Mutations in a nanobody designed against YoeB

The target is the putative mRNA interferase YoeB from the Bacteroidota/Chlorobiota group.

Target sequence: MYEVIPTKQALEDIESFRRAGDKASLKKIYALIEELYEHPYTGTGKPEPLKDNWSGYWSRRINKKDRLIYAVEEERVIVTVVQAKEHYGDK

Starting nanobody sequence, numbered sequentially rather than by an antibody scheme: AVQLQASGGGFVQPGGSLRLSCAASGFTGRRIVMGWFRQAPGKEREFVSYIIWWSGTAYYEDSVKGRFTISRDNSKNTVYLQMNSLRAEDTATYYCAAEIYDTVTGDIYDYWGQGTQVTVSS

Here is the predicted structure of the unmutated complex.
């Protein structure tokens, strides 16, 4: 079982869904986090390894627009969730 | 069944301190947020403080910043509110609340405990 840790950005992203009243995205986020504790590479939300500037990171779909981005440190058995929302000006 | 048991209220003079406790039990999921609200007679219930269970990050209503501290004990499923430098306007019934993700239903639910009375008076 992995330890799952959020960055400050990830917490801010998750909290922003709560403030907006977006219960569906919050439910999806917590469902994904439950999977990360046990199987970070498989499950719902179409787990995919990322490329280019995000090489070494993985994604899961939260909604039409937003992705949960995380890194897995197998040697430490740690998953770090780095963000949960698409950010303006990135592509 | 989910239960939130709040305790620690009482009578205290201005400038005094109290520590509230709220123990959670009977849930099959993850606490997302636990915190405190308060309601004085004839007023609307107002936010006091909450803590994000996952990280321990705390948030406070402006009038209690620097005086109140929220904390958690994962091993006891308990949230605490340390209230220092109490003032007459802090007099209220204090309610523990929790937002819980239920792993069986996949839904998020809000739960409220019974209130505990805090009275600050000379």
């Amino acid at each position: 079982m992995y330890e799952v840790i959020p960055t400050k950005q990830a917490l801010e992203d998750i909290e922003s869904f709560r403030r907006a009243g977006d219960k569906a995205s919050l439910k999806k986020i917590y469902a994904l986090i439950e999977e990360l504790y046990e199987h970070p590479y498989t499950g719902t939300g179409k787990p995919e390894p990322l490329k280019d500037n995000w090489s070494g990171y993985w994604s899961r779909r939260i909604n039409k627009k937003d992705r949960l981005i995380y890194a897995v440190e197998e040697e430490r058995v740690i998953v770090t969730v780095v963000q949960a929302k698409e950010h303006y000006g990135d592509k | 069944a989910v239960q939130l048991q709040a305790s620690g209220g009482g009578f205290v003079q201005p400038g005094g301190s109290l520590r509230l406790s709220c123990a959670a039990s009977g849930f099959t999921g993850r606490r997302i947020v636990m915190g405190w609200f308060r309601q004085a007679p004839g007023k609307e219930r107002e936010f006091v403080s909450y803590i994000i269970w996952w990280s321990g990050t705390a948030y406070y209503e402006d009038s209690v910043k620097g005086r109140f501290t929220i904390s958690r004990d994962n091993s006891k499923n308990t949230v605490y509110l340390q209230m220092n430098s109490l003032r007459a306007e802090d007099t209220a019934t204090y309610y523990c609340a929790a937002e819980i993700y239920d792993t069986v239903t996949g839904d998020i639910y809000d739960y409220w405990g019974q209130g505990t009375q805090v009275t600050v008076s000379s």

All structures and binding outcomes described here come from computation, not measurement.

1. Problem: The starting design is the first parent. In its CDR3, Ile108 rests against target Leu26 and Lys27. Is Ile108Thr a neutral change for predicted binding? Solution: No, it is highly detrimental, and Ile108 stays. The variant cannot be placed reliably on the target. Threonine keeps the branched shape but is smaller and polar, which probably suits neither the leucine nor the hydrocarbon stem of the lysine.

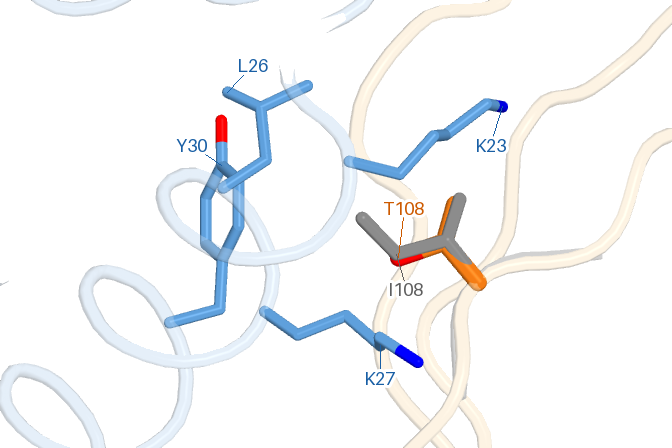
Ile108Thr is laid onto the parent's pose, with the old side chain in gray, the new one in orange, and target Lys23, Leu26, Lys27 and Tyr30 in blue. Throughout, dashed lines are the polar contacts of just the one model drawn; only those that persist from model to model count as bonds in the text.

2. Problem: Binder Ile52, in CDR2, only grazes target Leu11 and Glu15. Does Ile52Gln undermine what the parent already does well? Solution: No, it builds on it with a large predicted gain, and this variant becomes the parent. Gln52 keeps those light contacts and also brushes target Tyr30. An amide may suit this partly polar spot better than a hydrocarbon, though such faint contacts do not explain the size of the gain.

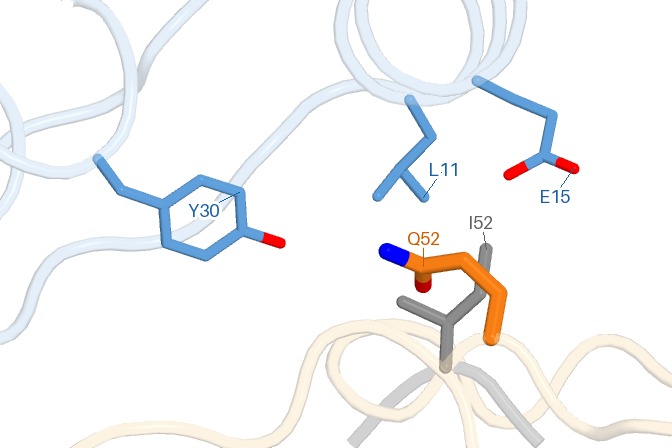
Ile52Gln is shown with target Leu11, Glu15 and Tyr30.

3. Problem: Binder Tyr101, in CDR3, lies against Tyr30 and Ala31 on a target helix. With Tyr101Arg, would the modelled complex be more or less stable? Solution: Much less stable, so the parent is kept. Arg101 only skims target Tyr30, Ala31 and Glu34. Elsewhere, binder Arg30 and Trp54 lose their packing with target Tyr37 and Ile5, respectively, and binder Tyr50 loses a hydrogen bond to target Arg19. A flexible, charged chain seems a poor substitute for a broad ring against this helix.

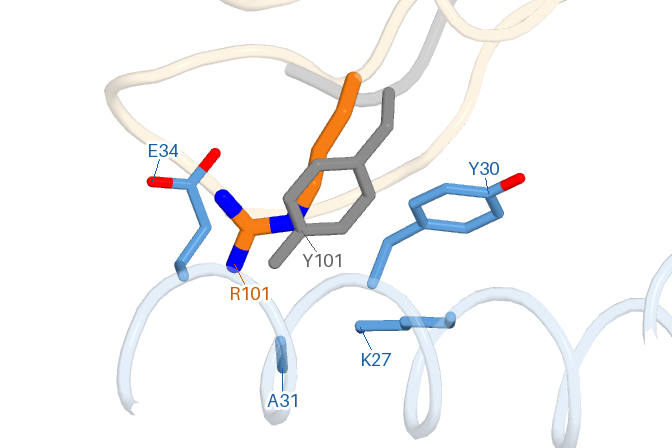
Tyr101Arg is shown with target Lys27, Tyr30, Ala31 and Glu34.

4. Problem: Tyr101Pro replaces the same binder ring beside target Tyr30 and Ala31. Would this variant be a stronger or a weaker candidate for binding? Solution: Far weaker, by prediction, and it is dropped. No dependable bound arrangement emerges. Proline removes the aromatic surface and restricts the backbone, so it may both lose the contact and distort CDR3.

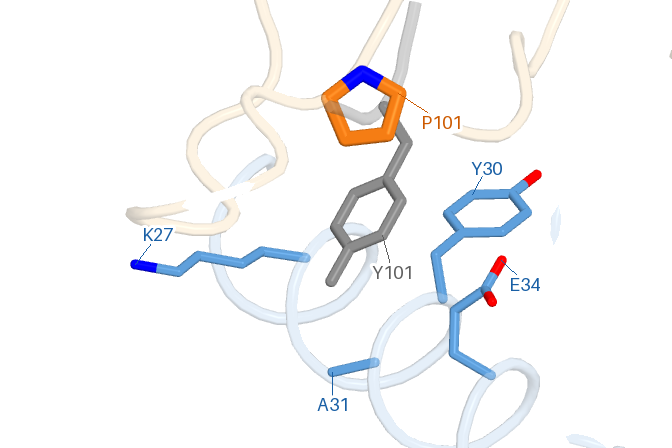
Tyr101Pro appears beside target Lys27, Tyr30, Ala31 and Glu34.

5. Problem: Tyr101Asp puts an acidic group where the binder meets target Tyr30 and Ala31. Is it neutral as far as computed binding goes? Solution: No, it is very detrimental, and Tyr101 remains. The model gives no trustworthy complex. Aspartate is probably too short to cover the patch, and its charge would be costly to bury near target Glu34.

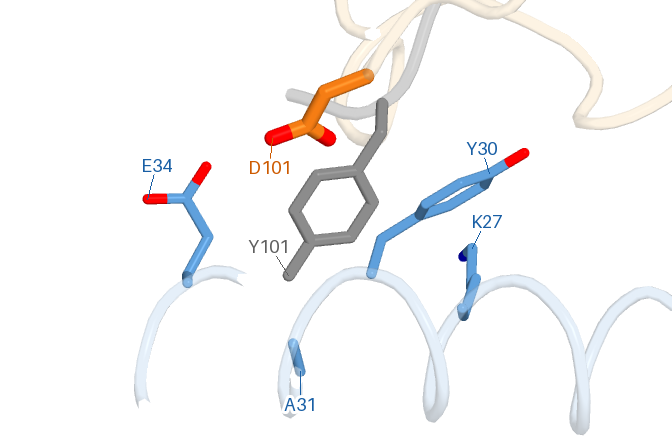
Tyr101Asp is drawn with target Lys27, Tyr30, Ala31 and Glu34.

6. Problem: Binder Arg30, in CDR1, lies along target Glu34 and Tyr37, with a salt bridge to the first and a hydrogen bond to the second. Does Arg30Tyr undermine the parent's predicted binding? Solution: Yes, severely, so the parent stands. The variant's position on the target is uncertain. Tyrosine can donate a hydrogen bond but has no positive charge to pair with the glutamate, which is probably part of the cost.

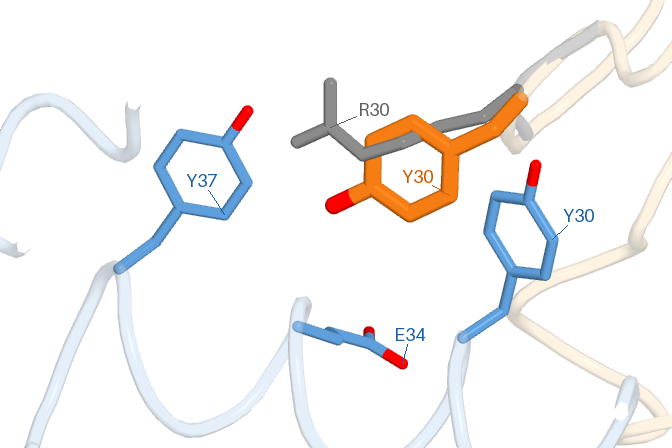
Arg30Tyr is shown with target Tyr30, Glu34 and Tyr37.

7. Problem: Binder Glu99, in CDR3, sits against target Arg18 and forms salt bridges with it and with target Lys23. If Glu99Gln went in, would the complex be more or less stable? Solution: More stable, the prediction says, and the parent now carries Ile52Gln/Glu99Gln. Gln99 still meets target Arg18, but the salt bridges are gone, so the contacts alone do not explain the gain. One possibility is that stripping water from the carboxylate costs more than its ion pairs repay, while a neutral amide fills the space more cheaply.

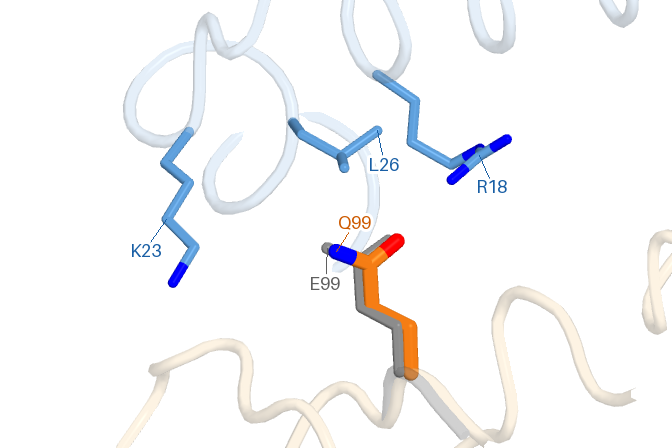
Glu99Gln appears with target Arg18, Lys23 and Leu26.

8. Problem: Binder Tyr50, in CDR2, makes hydrogen bonds to target Glu15, Arg18 and Arg19. Would Tyr50Phe make a stronger or a weaker candidate? Solution: Neither; it is predicted to be about equivalent, and the parent keeps Tyr50. Phe50 gives up the hydrogen bonds but rests against target Glu15 and Arg18. The hydroxyl appears to add little net benefit, perhaps because water serves those charged partners equally well.

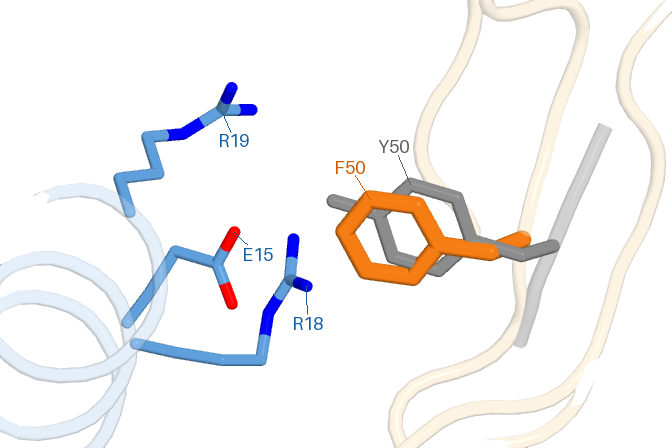
Tyr50Phe is shown with target Glu15, Arg18 and Arg19.

9. Problem: Ile108Val shortens the CDR3 side chain that touches target Leu26 and Lys27. Is this a neutral change for predicted binding? Solution: Yes, roughly neutral, and it is not carried forward. Val108 reaches the same target residues. Valine and threonine are close in size and shape, so their different outcomes suggest that nonpolar character matters more here than the extra carbon of isoleucine.

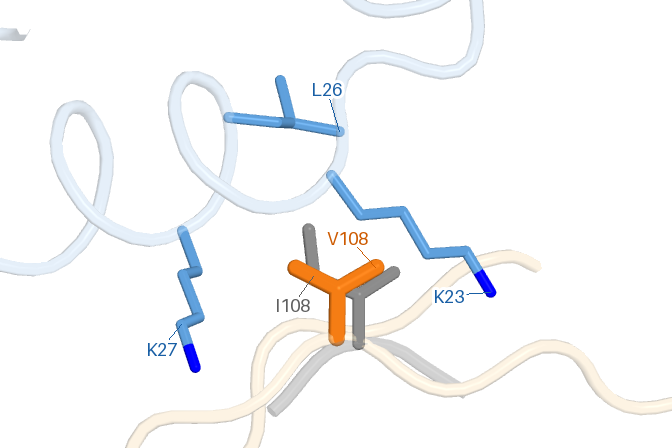
Ile108Val is drawn beside target Lys23, Leu26 and Lys27.

10. Problem: Tyr50Ala removes the binder's ring along with its hydrogen bonds to target Glu15, Arg18 and Arg19. Does it undermine what the parent does well? Solution: Yes, predicted binding falls sharply, and Tyr50 stays. The variant finds no convincing fit. Since phenylalanine is tolerated, the likely loss is the bulk of the ring, which covers a stretch of target helix that a methyl group cannot.

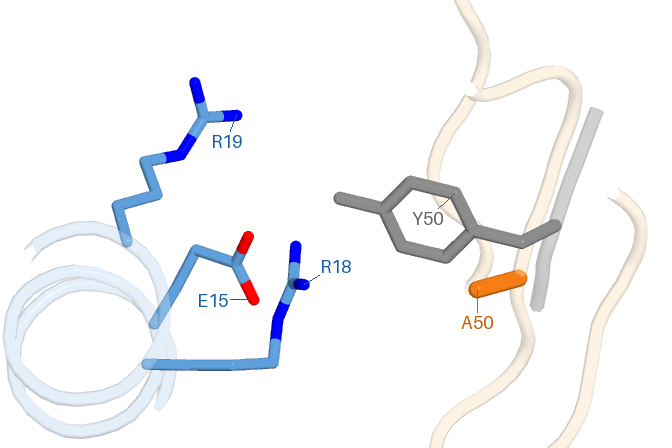
Tyr50Ala appears with target Glu15, Arg18 and Arg19.

11. Problem: Binder Trp54, in CDR2, nestles among target Val4, Ile5, Pro6, Ile14, Ile33 and Val81, and hydrogen-bonds to the backbone of that Val4. Would Trp54Met make the modelled complex more or less stable? Solution: It is about equally stable, so the parent is unchanged. Met54 touches target Pro6, Leu11 and Tyr30. Binder Tyr59 gains contact with target Arg19, while binder Gln52 loses a hydrogen bond to target Tyr30 and binder Gln99 loses its packing with target Arg18. Flexible, nonpolar methionine may adapt to this hydrophobic patch well enough to offset the missing ring.

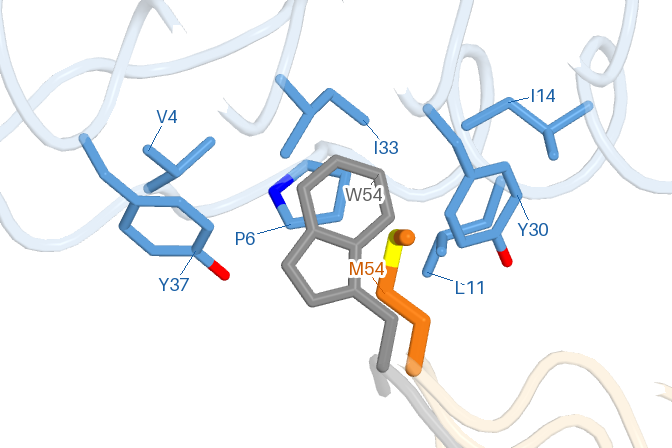
Trp54Met is shown among target Val4, Pro6, Leu11, Ile14, Tyr30, Ile33 and Tyr37.

12. Problem: Binder Val33, in CDR1, touches target Arg18. Would the Val33Trp variant be a stronger or a weaker candidate? Solution: Weaker, as computed, and it is set aside. Trp33 still meets target Arg18 but finds no new partner, and binder Tyr50 loses its hydrogen bond to target Arg19. Because Tyr50Phe manages without that bond, its loss may be a sign of crowding by the large ring rather than the cause of the decline.

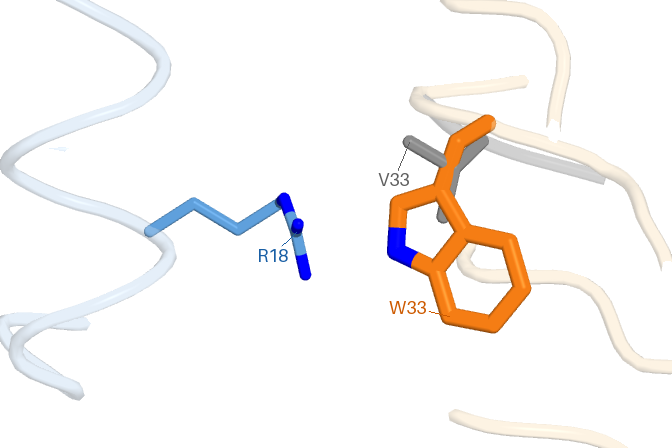
Val33Trp is drawn next to target Arg18.

13. Problem: Binder Thr57, in CDR2, makes only glancing contact with target Leu11. Is Thr57Asp neutral as far as predicted binding goes? Solution: Yes, about neutral, and the parent retains Thr57. Asp57 has no consistent partner on the target, and binder Gln99 no longer rests against target Arg18. The position probably lies at the rim of the interface, where a charge can stay in water.

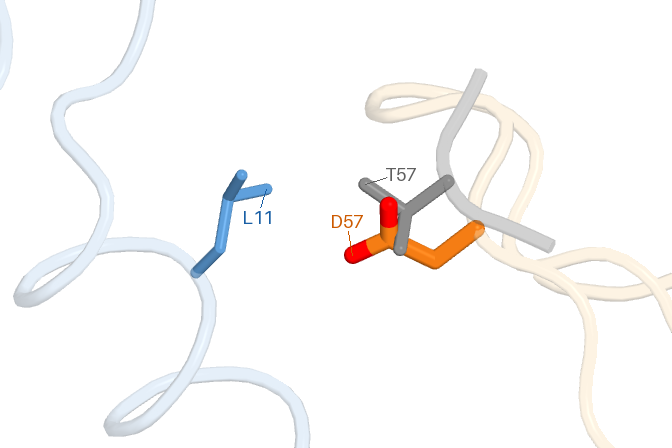
Thr57Asp is shown with target Leu11.

14. Problem: Tyr101Ile offers target Tyr30 and Ala31 an aliphatic side chain in place of the binder's ring. Does it undermine the parent's predicted binding? Solution: Yes, by a wide margin, and it is not kept. Ile101 holds on to target Tyr30 but not Ala31. Target Lys27 gains a backbone hydrogen bond from binder Thr105, yet loses its salt bridge with binder Asp107 and its contact with binder Ile108. Hydrophobicity alone seems insufficient, and the long, flat tyrosine may also help position the rest of CDR3.

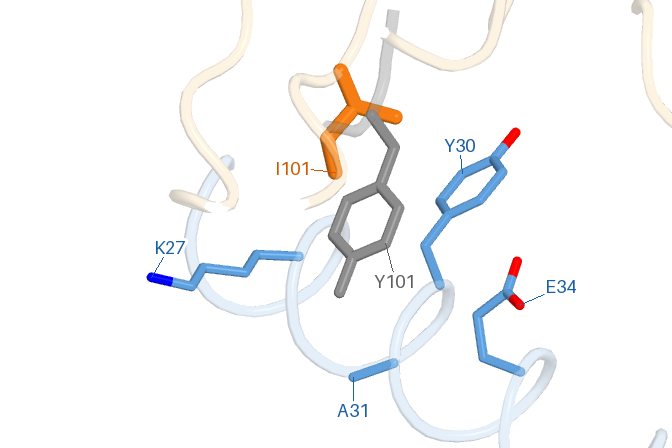
Tyr101Ile appears with target Lys27, Tyr30, Ala31 and Glu34.

15. Problem: Trp54Ile replaces the binder ring that bonds to the backbone of target Val4 and fills the nonpolar patch around it. Would the computed complex be more or less stable? Solution: Less stable, so Trp54 remains. Ile54 reaches only target Pro6. Binder Gln52 shifts its hydrogen bond from target Tyr30 to the backbone of target Leu11, binder Ile32 replaces Gln99 against target Arg18, and binder Tyr59 meets target Glu15. Isoleucine branches next to the backbone, which may keep it from adapting to the patch as methionine does.

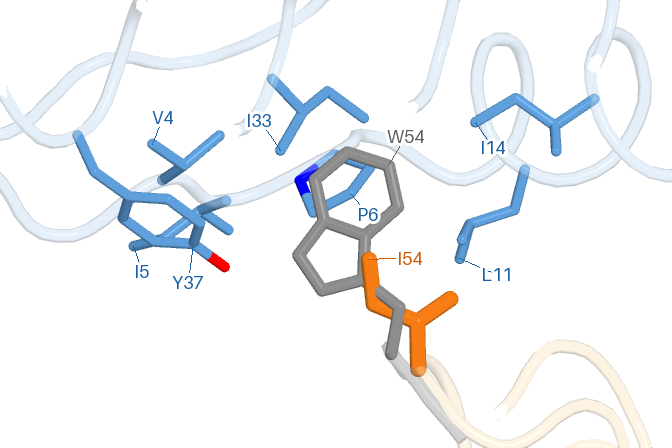
Trp54Ile is drawn among target Val4, Ile5, Pro6, Leu11, Ile14, Ile33 and Tyr37.

16. Problem: Binder Arg30 lies against target Tyr37 and Glu34 and pairs with the charge of the latter. Would Arg30Ile give a stronger or a weaker candidate? Solution: A much weaker one is predicted, and the parent stands. The binding orientation is left unresolved. Isoleucine lacks both the charge and the reach of arginine, and both losses probably count.

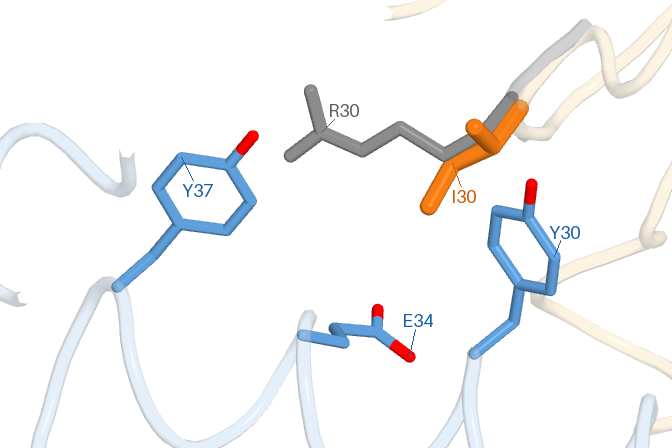
Arg30Ile is shown beside target Tyr30, Glu34 and Tyr37.

17. Problem: Binder Ser55, in CDR2, sits against target Leu11. Is Ser55Gly a neutral change for predicted binding? Solution: No, it is beneficial, and it joins Ile52Gln/Glu99Gln in the parent. Gly55 hardly reaches target Leu11, but binder Gln52 and Trp54 now both close in on that leucine. Gln52 also hydrogen-bonds to its backbone instead of to target Tyr30. The small size and backbone freedom of glycine probably let the loop settle closer, so that its neighbours make the useful contacts.

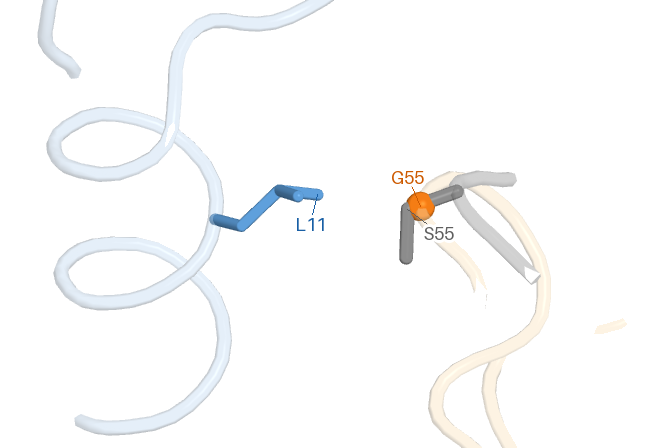
Ser55Gly appears next to target Leu11.

18. Problem: In this parent, binder Arg30 contacts target Tyr30, Glu34 and Tyr37 and keeps its salt bridge to the glutamate. Does Arg30Phe undermine what the parent does well? Solution: Yes, predicted binding is weaker, and Arg30 stays. Phe30 touches the same target residues without the salt bridge. This points to the charge pair as a contribution that aromatic packing does not replace.

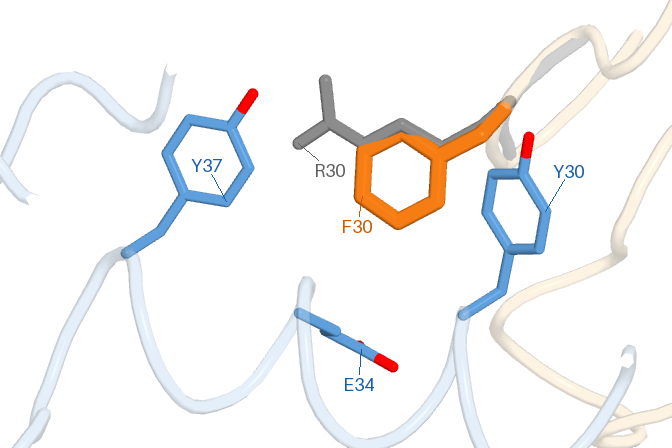
Arg30Phe is drawn with target Tyr30, Glu34 and Tyr37.

19. Problem: Binder Trp54 now touches target Leu11 as well as Val4, Ile5, Pro6, Ile14, Ile33 and Val81, with its hydrogen bond to the target backbone intact. With Trp54Leu, would the modelled complex be more or less stable? Solution: About equally stable, so the parent is retained. Leu54 contacts only target Pro6 and Leu11 and lacks the hydrogen bond, so the contacts do not readily explain the tie. Like methionine, leucine has no branch next to the backbone and may fit more easily than isoleucine, although the neighbouring Gly55 in this parent could also help.

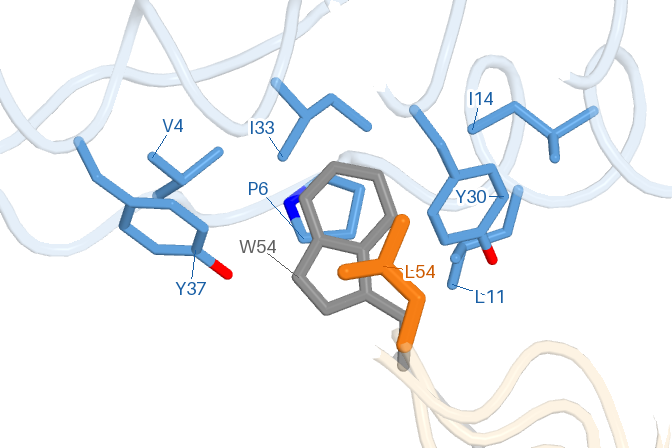
Trp54Leu is shown among target Val4, Pro6, Leu11, Ile14, Tyr30, Ile33 and Tyr37.

The best design overall is Ile52Gln/Ser55Gly/Glu99Gln. It is predicted to bind far better than the starting nanobody, and its interface is modelled with confidence.

Final sequence: AVQLQASGGGFVQPGGSLRLSCAASGFTGRRIVMGWFRQAPGKEREFVSYIQWWGGTAYYEDSVKGRFTISRDNSKNTVYLQMNSLRAEDTATYYCAAQIYDTVTGDIYDYWGQGTQVTVSS

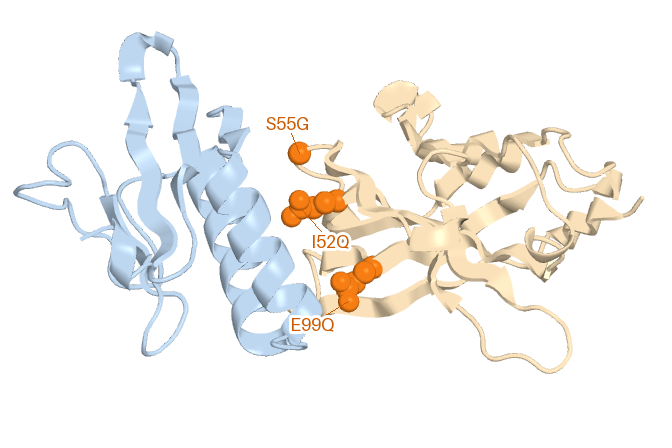
The whole final complex is shown with the target in pale blue, the binder in pale orange and the Ile52Gln/Ser55Gly/Glu99Gln mutations as orange spheres.

Along the target's helical face from Leu26 to Tyr37, the predictions favor arginine at binder position 30 to pair with target Glu34, tyrosine at 101 to cover target Tyr30 and Ala31, and nonpolar isoleucine or valine at 108 against target Leu26 and Lys27. Facing target Glu15 and Arg18, they favor an aromatic ring at binder position 50, with or without a hydroxyl. At binder position 54, tryptophan covers the hydrophobic patch around target Pro6 most fully, but methionine and leucine each keep pace with it in their own backgrounds.

Around these anchors, the predictions favor glutamine at binder positions 52 and 99 and glycine at 55, while position 57 tolerates aspartate. They disfavor tyrosine, isoleucine or phenylalanine at 30, a bulky tryptophan at 33, loss of the ring at 50 or 101, isoleucine at 54 and polar threonine at 108. Each salt bridge needs judging in its own setting, since predicted binding suffers when binder position 30 loses its charge and improves when position 99 does.